Antibody Fv mutants against a bacterial polymerase nucleotidyl transferase domain-containing protein

The starting design was an antibody Fv that met its target, a bacterial polymerase nucleotidyl transferase domain-containing protein, mainly through the heavy chain. Every structure and binding effect here was computed rather than measured.

Target: MIVKLNIDKNKLDKFCKENNIKKLSFFGSILTDKFTDASDIDILVEFKKDHKPGFLGMAKMERELSEFLNIKIDLKTIEELSQHIRESIVQEAEVKYG

Starting design: VH: EVQLVESGGGLVQPGGSLRLSCAASGFTINGRFMHWVRQAPGKGLEWVASINLIGDKTYYADSVKGRFTISADTSKNTAYLQMNSLRAEDTAVYYCARFQRTADGYHAYWGQGTLVTVSS VL: DIQMTQSPSSLSASVGDRVTITCRASQSVDVEVAWYQQKPGKAPKLLIYSATILQSGVPSRFSGSRSGTDFTLTISSLQPEDFATYYCQQIGNPPRTFGQGTKVEIK

Backbone model:
């Protein structure tokens, strides 16, 4: 399913550059018929080599993305995904940056 | 400020048609959900229809399937409910609504409602 | 479809009473339940979302709880402005079904 969430592309590009993000994708329920206006949006991020932030940096980015998109965001890295579902999630994710 | 304003209600005979409008301001409806909820006189709230503009999906209560169509014109920032084959039991105040979960909580926005009366 | 069975349909109470209204989902809805207050001639007002979370600006005498598919709205000490009709709603997957409503009347 193609996600048609209205996203300011210039703001997203600036956000990703400023946070050393290599790739940013949607995954989870937003790609399915189970997504609702009560759902969080799951976002997968990959960082440039040696630029992965700590837990507070991740929380700050999550807050900033939630404010920018005006939707509650659940921000995850590839390493936070189970090894057995990781390849499936990455393959099916809808890339928005990178 | 988020605001929803319904219009298009009125008196209509059984079997007739009517189109309701929900003009939104303070947010862009594209990429969001919009809902219609109705309330018959002296009765409870009944969900009628929803449109998910994120995934281009529409949803209907069984009582209105095949007769009502929810839609949106994003260039006018307006959602619509086309009501065909109207019946006496469709008589109600029709609200449009927006619900949105954000980092700060959950937001519920309702319009003032527009009355539809289906009567001979 | 998910049905929301709300009880009682009406109750009579006095100012200061503890009031409890229940809502049962016909299948699991996780915590995706909202509670509304509605006064005559007005749109519903959100009180509780995600089963237990009090909306900003709502008095602390209102609370929500969940046990499995059973959801409860409690008013710990009823005030004159609380005489209204209350609805639960499933706010997850469509259909976004409402309970039948509970009219709280002055005794």
């Amino acid at each position: 399913m193609i996600v048609k969430l209205n996203i300011d592309k210039n703001k997203l590009d600036k956000f990703c550059k400023e946070n050393n993000i290599k790739k940013l994708s949607f995954f989870g329920s937003i790609l399915t018929d189970k997504f609702t206006d009560a759902s969080d949006i799951d976002i997968l991020v990959e960082f440039k080599k040696d630029h992965k932030p700590g837990f507070l940096g991740m929380a700050k980015m999550e807050r900033e993305l939630s404010e920018f998109l005006n939707i509650k965001i659940d921000l995850k890295t590839i390493e936070e995904l189970s090894q057995h579902i990781r390849e499936s999630i990455v393959q099916e994710a809808e890339v928005k940056y990178g | 400020e988020v605001q929803l304003v319904e219009s298009g209600g009125g008196l209509v005979q059984p079997g007739g048609s009517l189109r309701l409008s929900c003009a939104a301001s303070g947010f862009t409806i594209n990429g969001r959900f919009m809902h219609w909820v109705r309330q018959a006189p002296g009765k409870g709230l009944e969900w009628v229809a929803s449109i998910n503009l994120i995934g281009d999906k529409t949803y209907y209560a069984d009582s209105v399937k095949g007769r009502f169509t929810i839609s949106a014109d994003t260039s006018k920032n307006t959602a619509y409910l086309q009501m065909n084959s109207l019946r006496a039991e469709d008589t109600a105040v029709y609200y449009c609504a927006r619900f949105q979960r954000t980092a700060d909580g959950y937001h519920a926005y309702w319009g003032q409602g527009t009355l539809v009366t289906v009567s001979s | 479809d998910i049905q929301m069975t709300q009880s009682p349909s009406s109750l009579s109470a006095s100012v200061g009473d503890r009031v409890t209204i229940t809502c049962r989902a016909s299948q699991s809805v996780d915590v995706e339940v909202a509670w509304y207050q509605q006064k005559p001639g007005k749109a519903p007002k959100l009180l509780i979302y995600s089963a237990t979370i009090l909306q900003s600006g709502v008095p602390s005498r209102f609370s929500g709880s969940r046990s499995g598919t059973d959801f409860t709205l409690t008013i710990s000490s009823l005030q004159p402005e609380d005489f209204a009709t209350y609805y639960c709603q499933q706010i997850g997957n469509p259909p976004r079904t409402f309970g039948q409503g509970t009219k709280v009347e002055i005794k």

Numbering is sequential along each chain. Heavy F33 lay against target loop residues F35, T36 and D37, with target D37 also hydrogen-bonded to heavy H35 and salt-bridged to light R96. In CDR-H2, heavy I54 rested on target L5, I30 and F35, while heavy D56 and K57 paired with target K4 and D33. In CDR-H3, heavy R101 made backbone hydrogen bonds with target D37 and K72 and a salt bridge with target D40, heavy T102 met target N70, and heavy Y106 covered target A38. Each mutant was compared with the baseline, the best design up to that point.

1. After N to F at heavy position 52 and N to D at light position 93, the binder showed a predicted loss in affinity. Heavy N52 had grazed target F35, and light N93 target K34 and T36. The mutant could not be placed reliably, so whether the added bulk or the added charge was responsible stayed open.

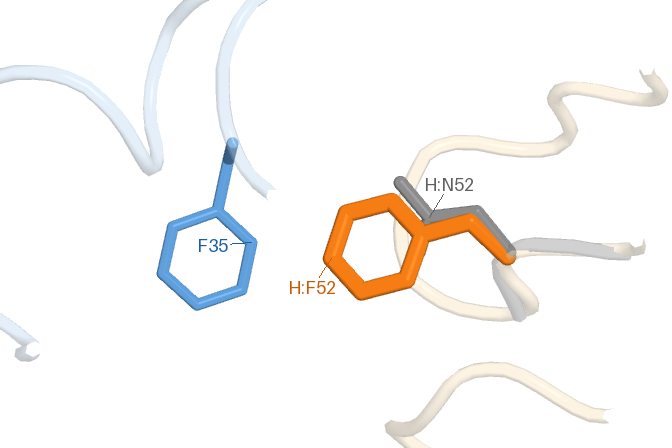
Heavy N to F at position 52 near target F35, overlaid on the earlier pose, with the old side chain gray, the new one orange and the target blue. Only one of the repeated predictions is pictured each time, with dashes for its possible hydrogen bonds; a bond that most other predictions lack is treated as absent in the text.

2. Carrying F to N at heavy position 33 and P to T at light position 94, the binder was predicted to attach less firmly. No dependable pose emerged. A small amide probably could not replace the broad ring against target F35, T36 and D37, although the loss of the light-chain proline beside target T36 may also have mattered.

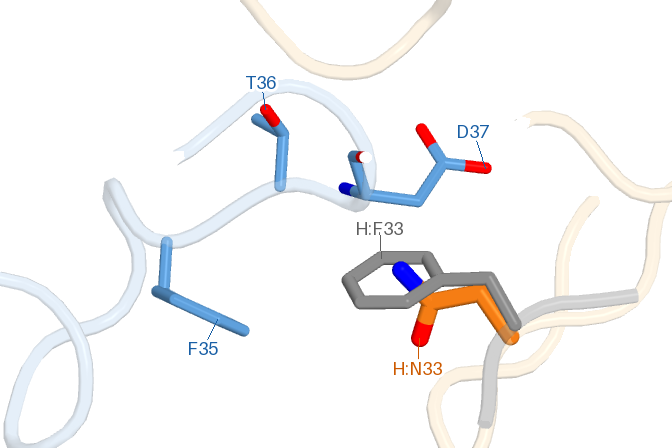
Heavy F to N at position 33, overlaid on the earlier pose, with target F35, T36 and D37.

3. With F to L applied at heavy positions 33 and 99, modelled binding was reduced. Heavy F33 had lain along the target loop, while heavy F99 only brushed target D37. The mutant's placement was uncertain. Leucine retains hydrophobicity, so ring size or shape may have counted at one or both sites.

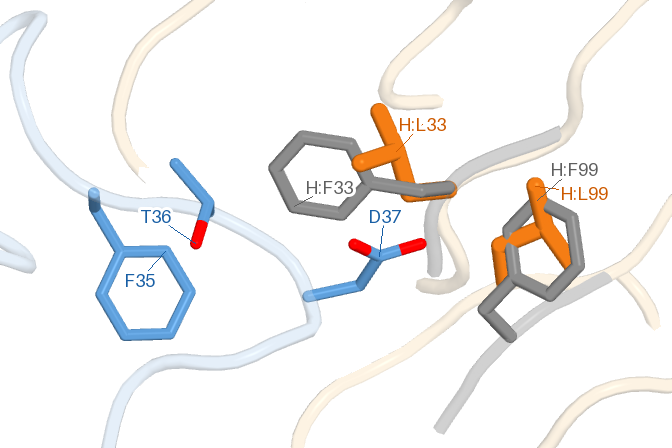
Heavy F to L at positions 33 and 99, overlaid on the earlier pose, with target F35, T36 and D37.

4. Given H to E at heavy position 35 and P to L at light position 94, the binder was expected to bind less readily. Its pose was unresolved. Glutamate put a negative charge where histidine had hydrogen-bonded to the acidic target D37, a plausible source of repulsion. The light mutation near target T36 was not tested separately.

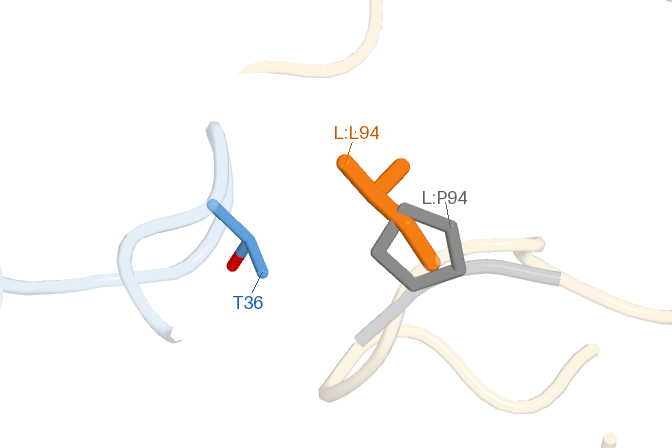
Light P to L at position 94, overlaid on the earlier pose, with target T36.

5. G to R at heavy position 55 with A to P at heavy position 103 was, by prediction, an affinity-enhancing change. The glycine had just reached target M1. Arginine lay against target T32, hydrogen-bonded to the backbone of target L31 and T32, and salt-bridged to target D33. Proline settled against the target helix at S66, which alanine had only skimmed. Either could have helped, and both entered the baseline.

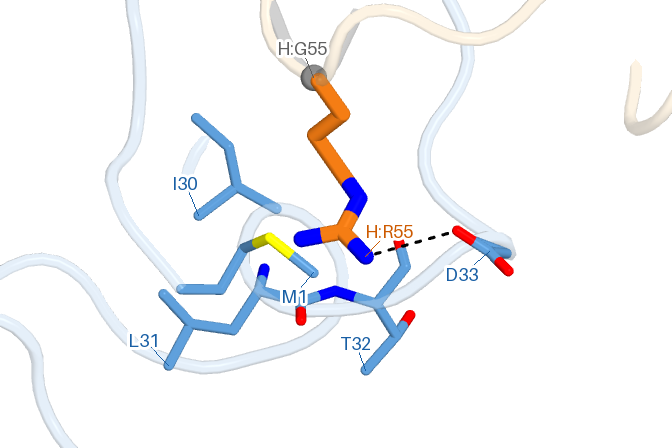
Heavy G to R at position 55, with target M1, I30, L31, T32 and D33.

6. After F to M at heavy position 33 and N to M at heavy position 52, computed affinity fell below the baseline. Both original residues had bordered target F35, the phenylalanine closely and the asparagine loosely. Flexible methionines may have supported that loop less well, but there was no trustworthy pose to check.

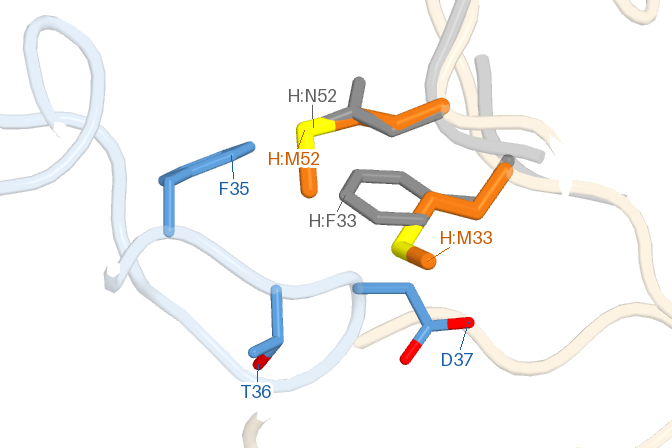
Heavy F to M at position 33 and N to M at position 52, with target F35, T36 and D37.

7. Carrying I to V at heavy position 54 and H to S at heavy position 107, the binder was predicted to attach more firmly. Valine kept the backbone hydrogen bond with target K4 and the hydrophobic contact with target I30 and F35, but gave up target L5. Neither residue at heavy 107 held a contact. Heavy Q100 gained target I71, and heavy P103 gained target N70 and I71 as heavy T102 left target N70, suggesting that CDR-H3 had reseated. Both mutations were kept.

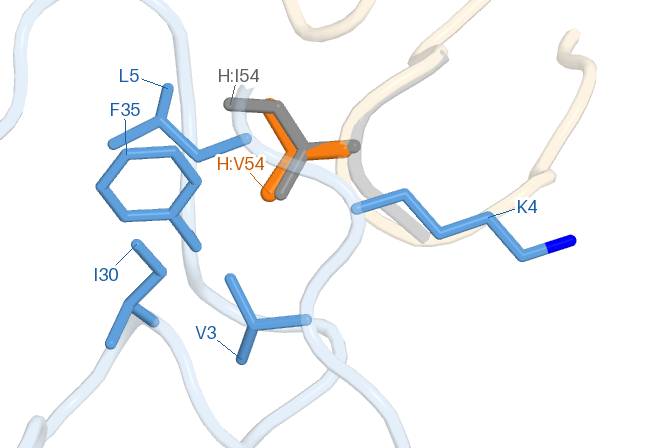
Heavy I to V at position 54, with target V3, K4, L5, I30 and F35.

8. With F to Y at heavy position 33 and I to F at light position 91, predicted binding was reduced. Tyrosine hydrogen-bonded to the backbone of target F35 but no longer packed against that residue. Light F91 pressed on target A38, while heavy Y106 lost target A38 and heavy Q100 lost target I71. The larger residues seemed to gain contacts at the expense of existing ones.

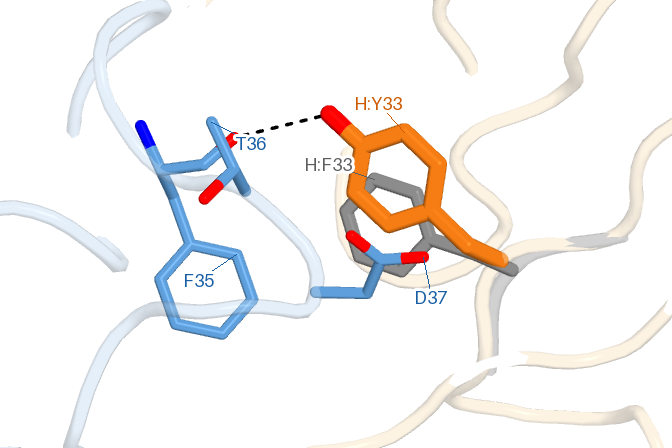
Heavy F to Y at position 33, with target F35, T36 and D37.

9. Given F to V at heavy position 99 and R to H at heavy position 101, the binder was expected to bind far less readily. No reliable complex was obtained. Heavy R101 had been bonded to the backbone of target D37 and K72, lying against target A38 and K72 and pairing with target D40. The shorter, mostly neutral histidine may have unsettled this arrangement, though the cut in size at heavy 99, near target D37, could have contributed.

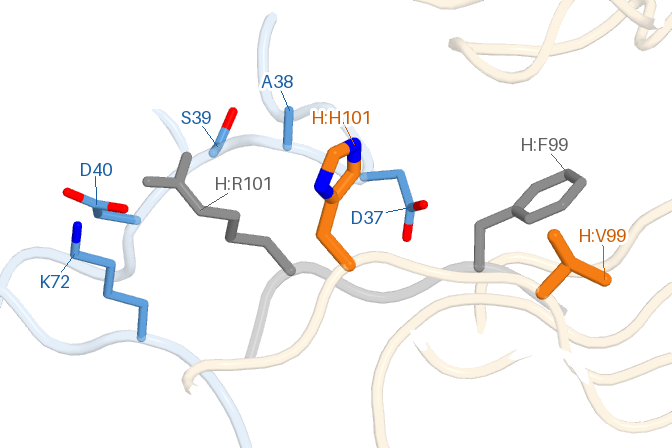
Heavy R to H at position 101 and F to V at position 99, with target D37, A38, S39, D40 and K72.

10. V to D at heavy position 54 was, by prediction, a strongly affinity-reducing change. Valine had nestled against target I30 and F35, and the mutant had no credible pose. Since isoleucine and valine both fitted here, the likely cost was burying a charge in a hydrophobic patch.

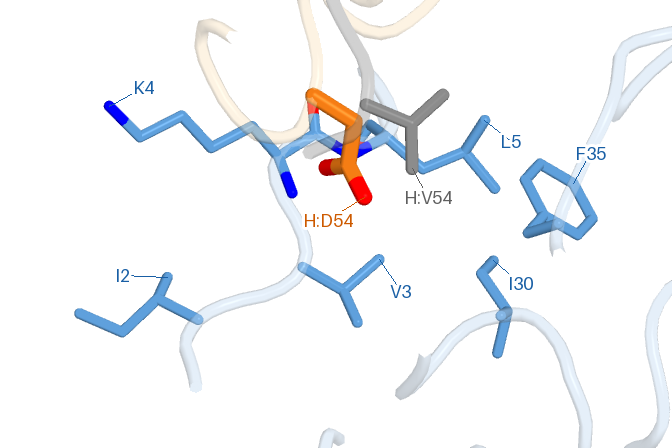
Heavy V to D at position 54, overlaid on the earlier pose, with target I2, V3, K4, L5, I30 and F35.

11. After P to H at light position 95, the binder showed a predicted gain in affinity. Neither residue consistently touched the target, so the effect was presumably indirect, perhaps through the shape of CDR-L3. Light I91 and P94 closed on target A38 and T36, respectively, and heavy R55 added a hydrogen bond to the backbone of target I30. Heavy K57 lost its salt bridge with target D33. This mutant became the baseline.

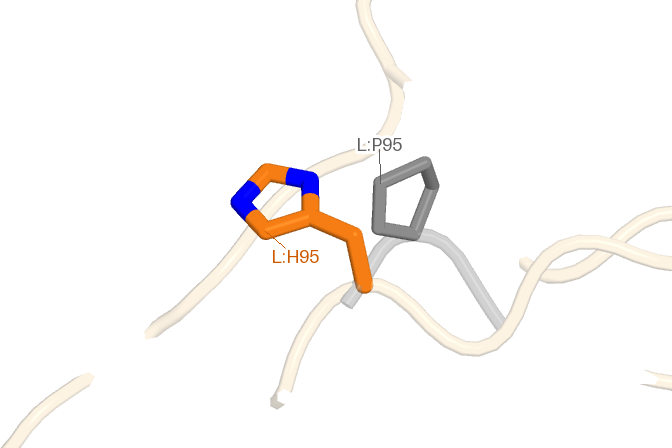
Light P to H at position 95, with no target residue close enough to draw.

12. Carrying A to T at light position 51, the binder was predicted to attach with about equal firmness. This CDR-L2 site stayed clear of the target. Salt bridges appeared between heavy K57 and target D33 and between light D30 and target K34, without evident benefit. The baseline was unchanged.

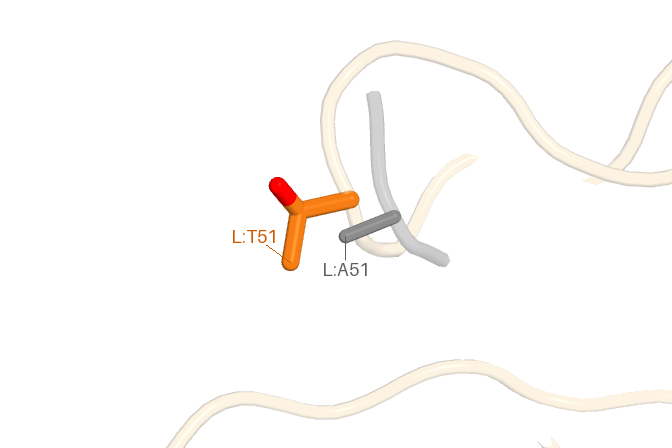
Light A to T at position 51, with no target residue close enough to draw.

13. With A to T at light position 51 and I to A at light position 91, modelled binding was enhanced. Light T51 again stayed clear of the target, and alanine only grazed target T36 and A38, where isoleucine had pressed on the latter. Because the threonine alone had been neutral, the gain pointed to light A91. The contacts did not explain it, though relief of crowding would also fit mutant 8. Both mutations were carried forward.

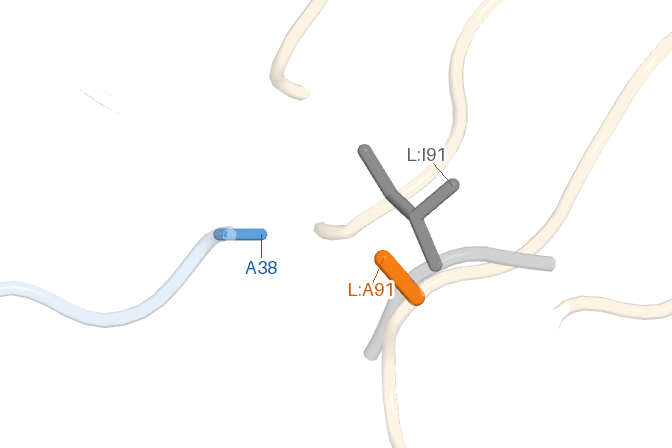
Light I to A at position 91, with target A38.

14. Given D to S at heavy position 104 and Y to H at heavy position 106, the binder was expected to bind less readily. The aspartate had salt-bridged to target R63 on the helix, and the tyrosine had covered target A38. Neither replacement maintained contact, so either loss could account for the result.

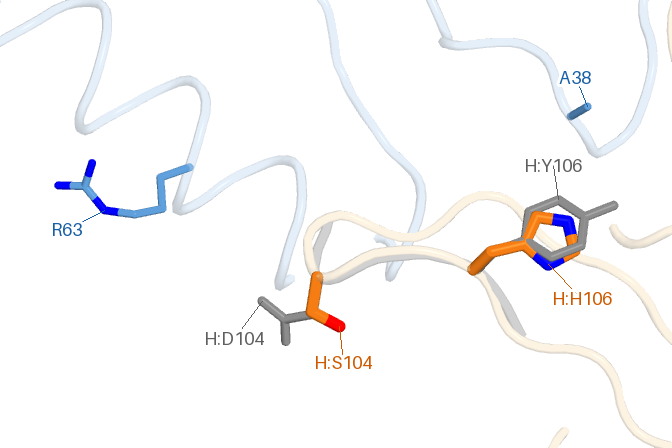
Heavy Y to H at position 106 and D to S at position 104, with target A38 and R63.

15. F to L at heavy position 33 with T to N at heavy position 102 was, by prediction, a strongly affinity-reducing change. Leucine retained target T36 and D37 but lost target F35, as tyrosine had. Heavy 102 remained marginal, near target N70 and K72. Heavy R55 lost its bond to the backbone of target I30, and a restored salt bridge from heavy R101 to target D40 apparently did not compensate.

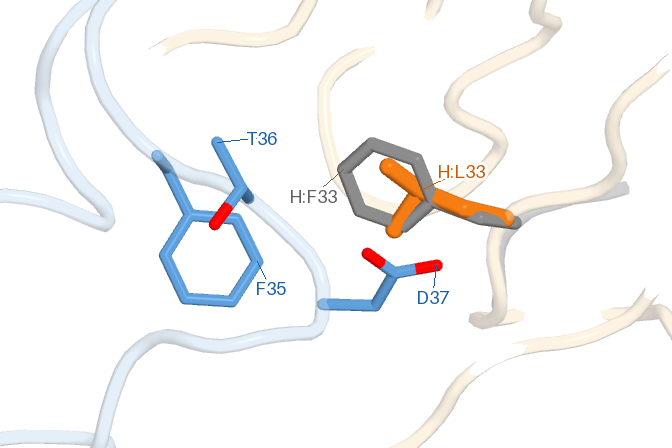
Heavy F to L at position 33, with target F35, T36 and D37.

16. After F to R at heavy position 99 and N to Q at light position 93, the binder showed a large predicted loss in affinity. Arginine salt-bridged to target D37, while light 93 still only skimmed target T36. Salt bridges also formed with target D40 and K34, but heavy V54 lost target L5, heavy D56 lost its pairing with target K4, and light P94 left target T36. Target D37 already had partners, and adding another may have shifted the interface.

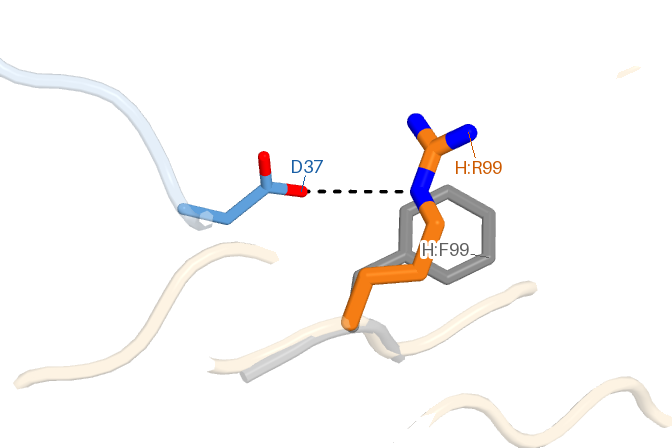
Heavy F to R at position 99, with target D37.

17. Carrying Y to R at heavy position 106 and N to M at light position 93, the binder was predicted to attach far less firmly. Arginine gave up the tyrosine's contact with target A38, and methionine remained peripheral at target T36. Heavy R101 lost target A38 and its backbone bond with target D37. Light E32 moved onto target A38, and heavy R32 traded contact with target I71 for a bond to the backbone of target N70. The tyrosine may have helped brace CDR-H3.

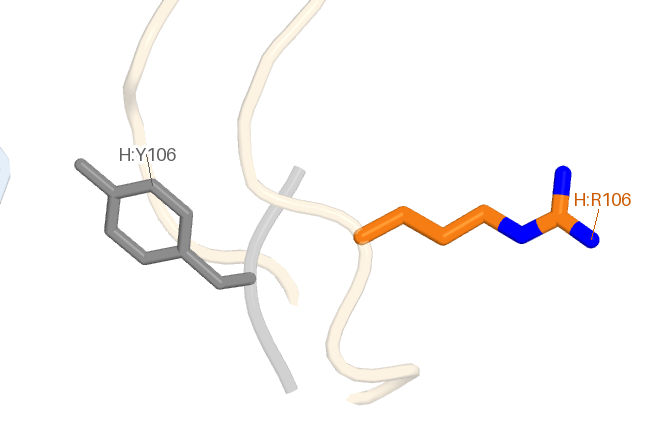
Heavy Y to R at position 106, with the old binder overlaid on the new pose and no target residue close enough to draw.

The best design was mutant 13, predicted to bind far better than the start and modelled with a confident interface. It carried heavy V54, R55, P103 and S107, and light T51, A91 and H95.

Final design: VH: EVQLVESGGGLVQPGGSLRLSCAASGFTINGRFMHWVRQAPGKGLEWVASINLVRDKTYYADSVKGRFTISADTSKNTAYLQMNSLRAEDTAVYYCARFQRTPDGYSAYWGQGTLVTVSS VL: DIQMTQSPSSLSASVGDRVTITCRASQSVDVEVAWYQQKPGKAPKLLIYSTTILQSGVPSRFSGSRSGTDFTLTISSLQPEDFATYYCQQAGNPHRTFGQGTKVEIK

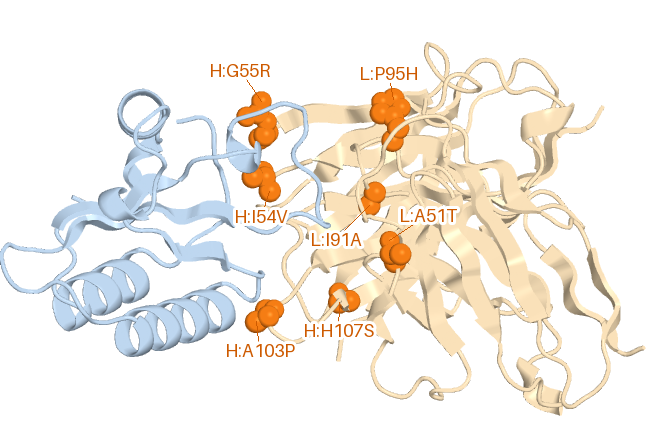
The whole final complex, with the target pale blue, the binder pale orange and side chains that differ from the start as orange spheres.

The predictions favored a close fit around the target loop from T32 to A38. That meant phenylalanine at heavy 33 against target F35, heavy H35 and light R96 as partners for target D37, and tyrosine at heavy 106 beside a small light 91 at target A38. Heavy R101 tied the backbone of target D37 to that of target K72. CDR-H2 was best served by a branched hydrophobic residue at heavy 54 for target L5, I30 and F35, a long cation at heavy 55 for target D33 and the nearby backbone, and an acid at heavy 56 for target K4. Around the target helix, the favored design set heavy P103 against target S66, E67, N70 and I71, and heavy D104 against target R63.

The clearest thing to avoid was an acid at heavy 54. The predictions also disfavored every mutant that replaced heavy F33, H35, F99, R101 or Y106, although each of those carried a second mutation. Extra salt bridges alone were a poor guide to predicted affinity, whereas CDR-L3 positions with little or no direct contact could still improve it.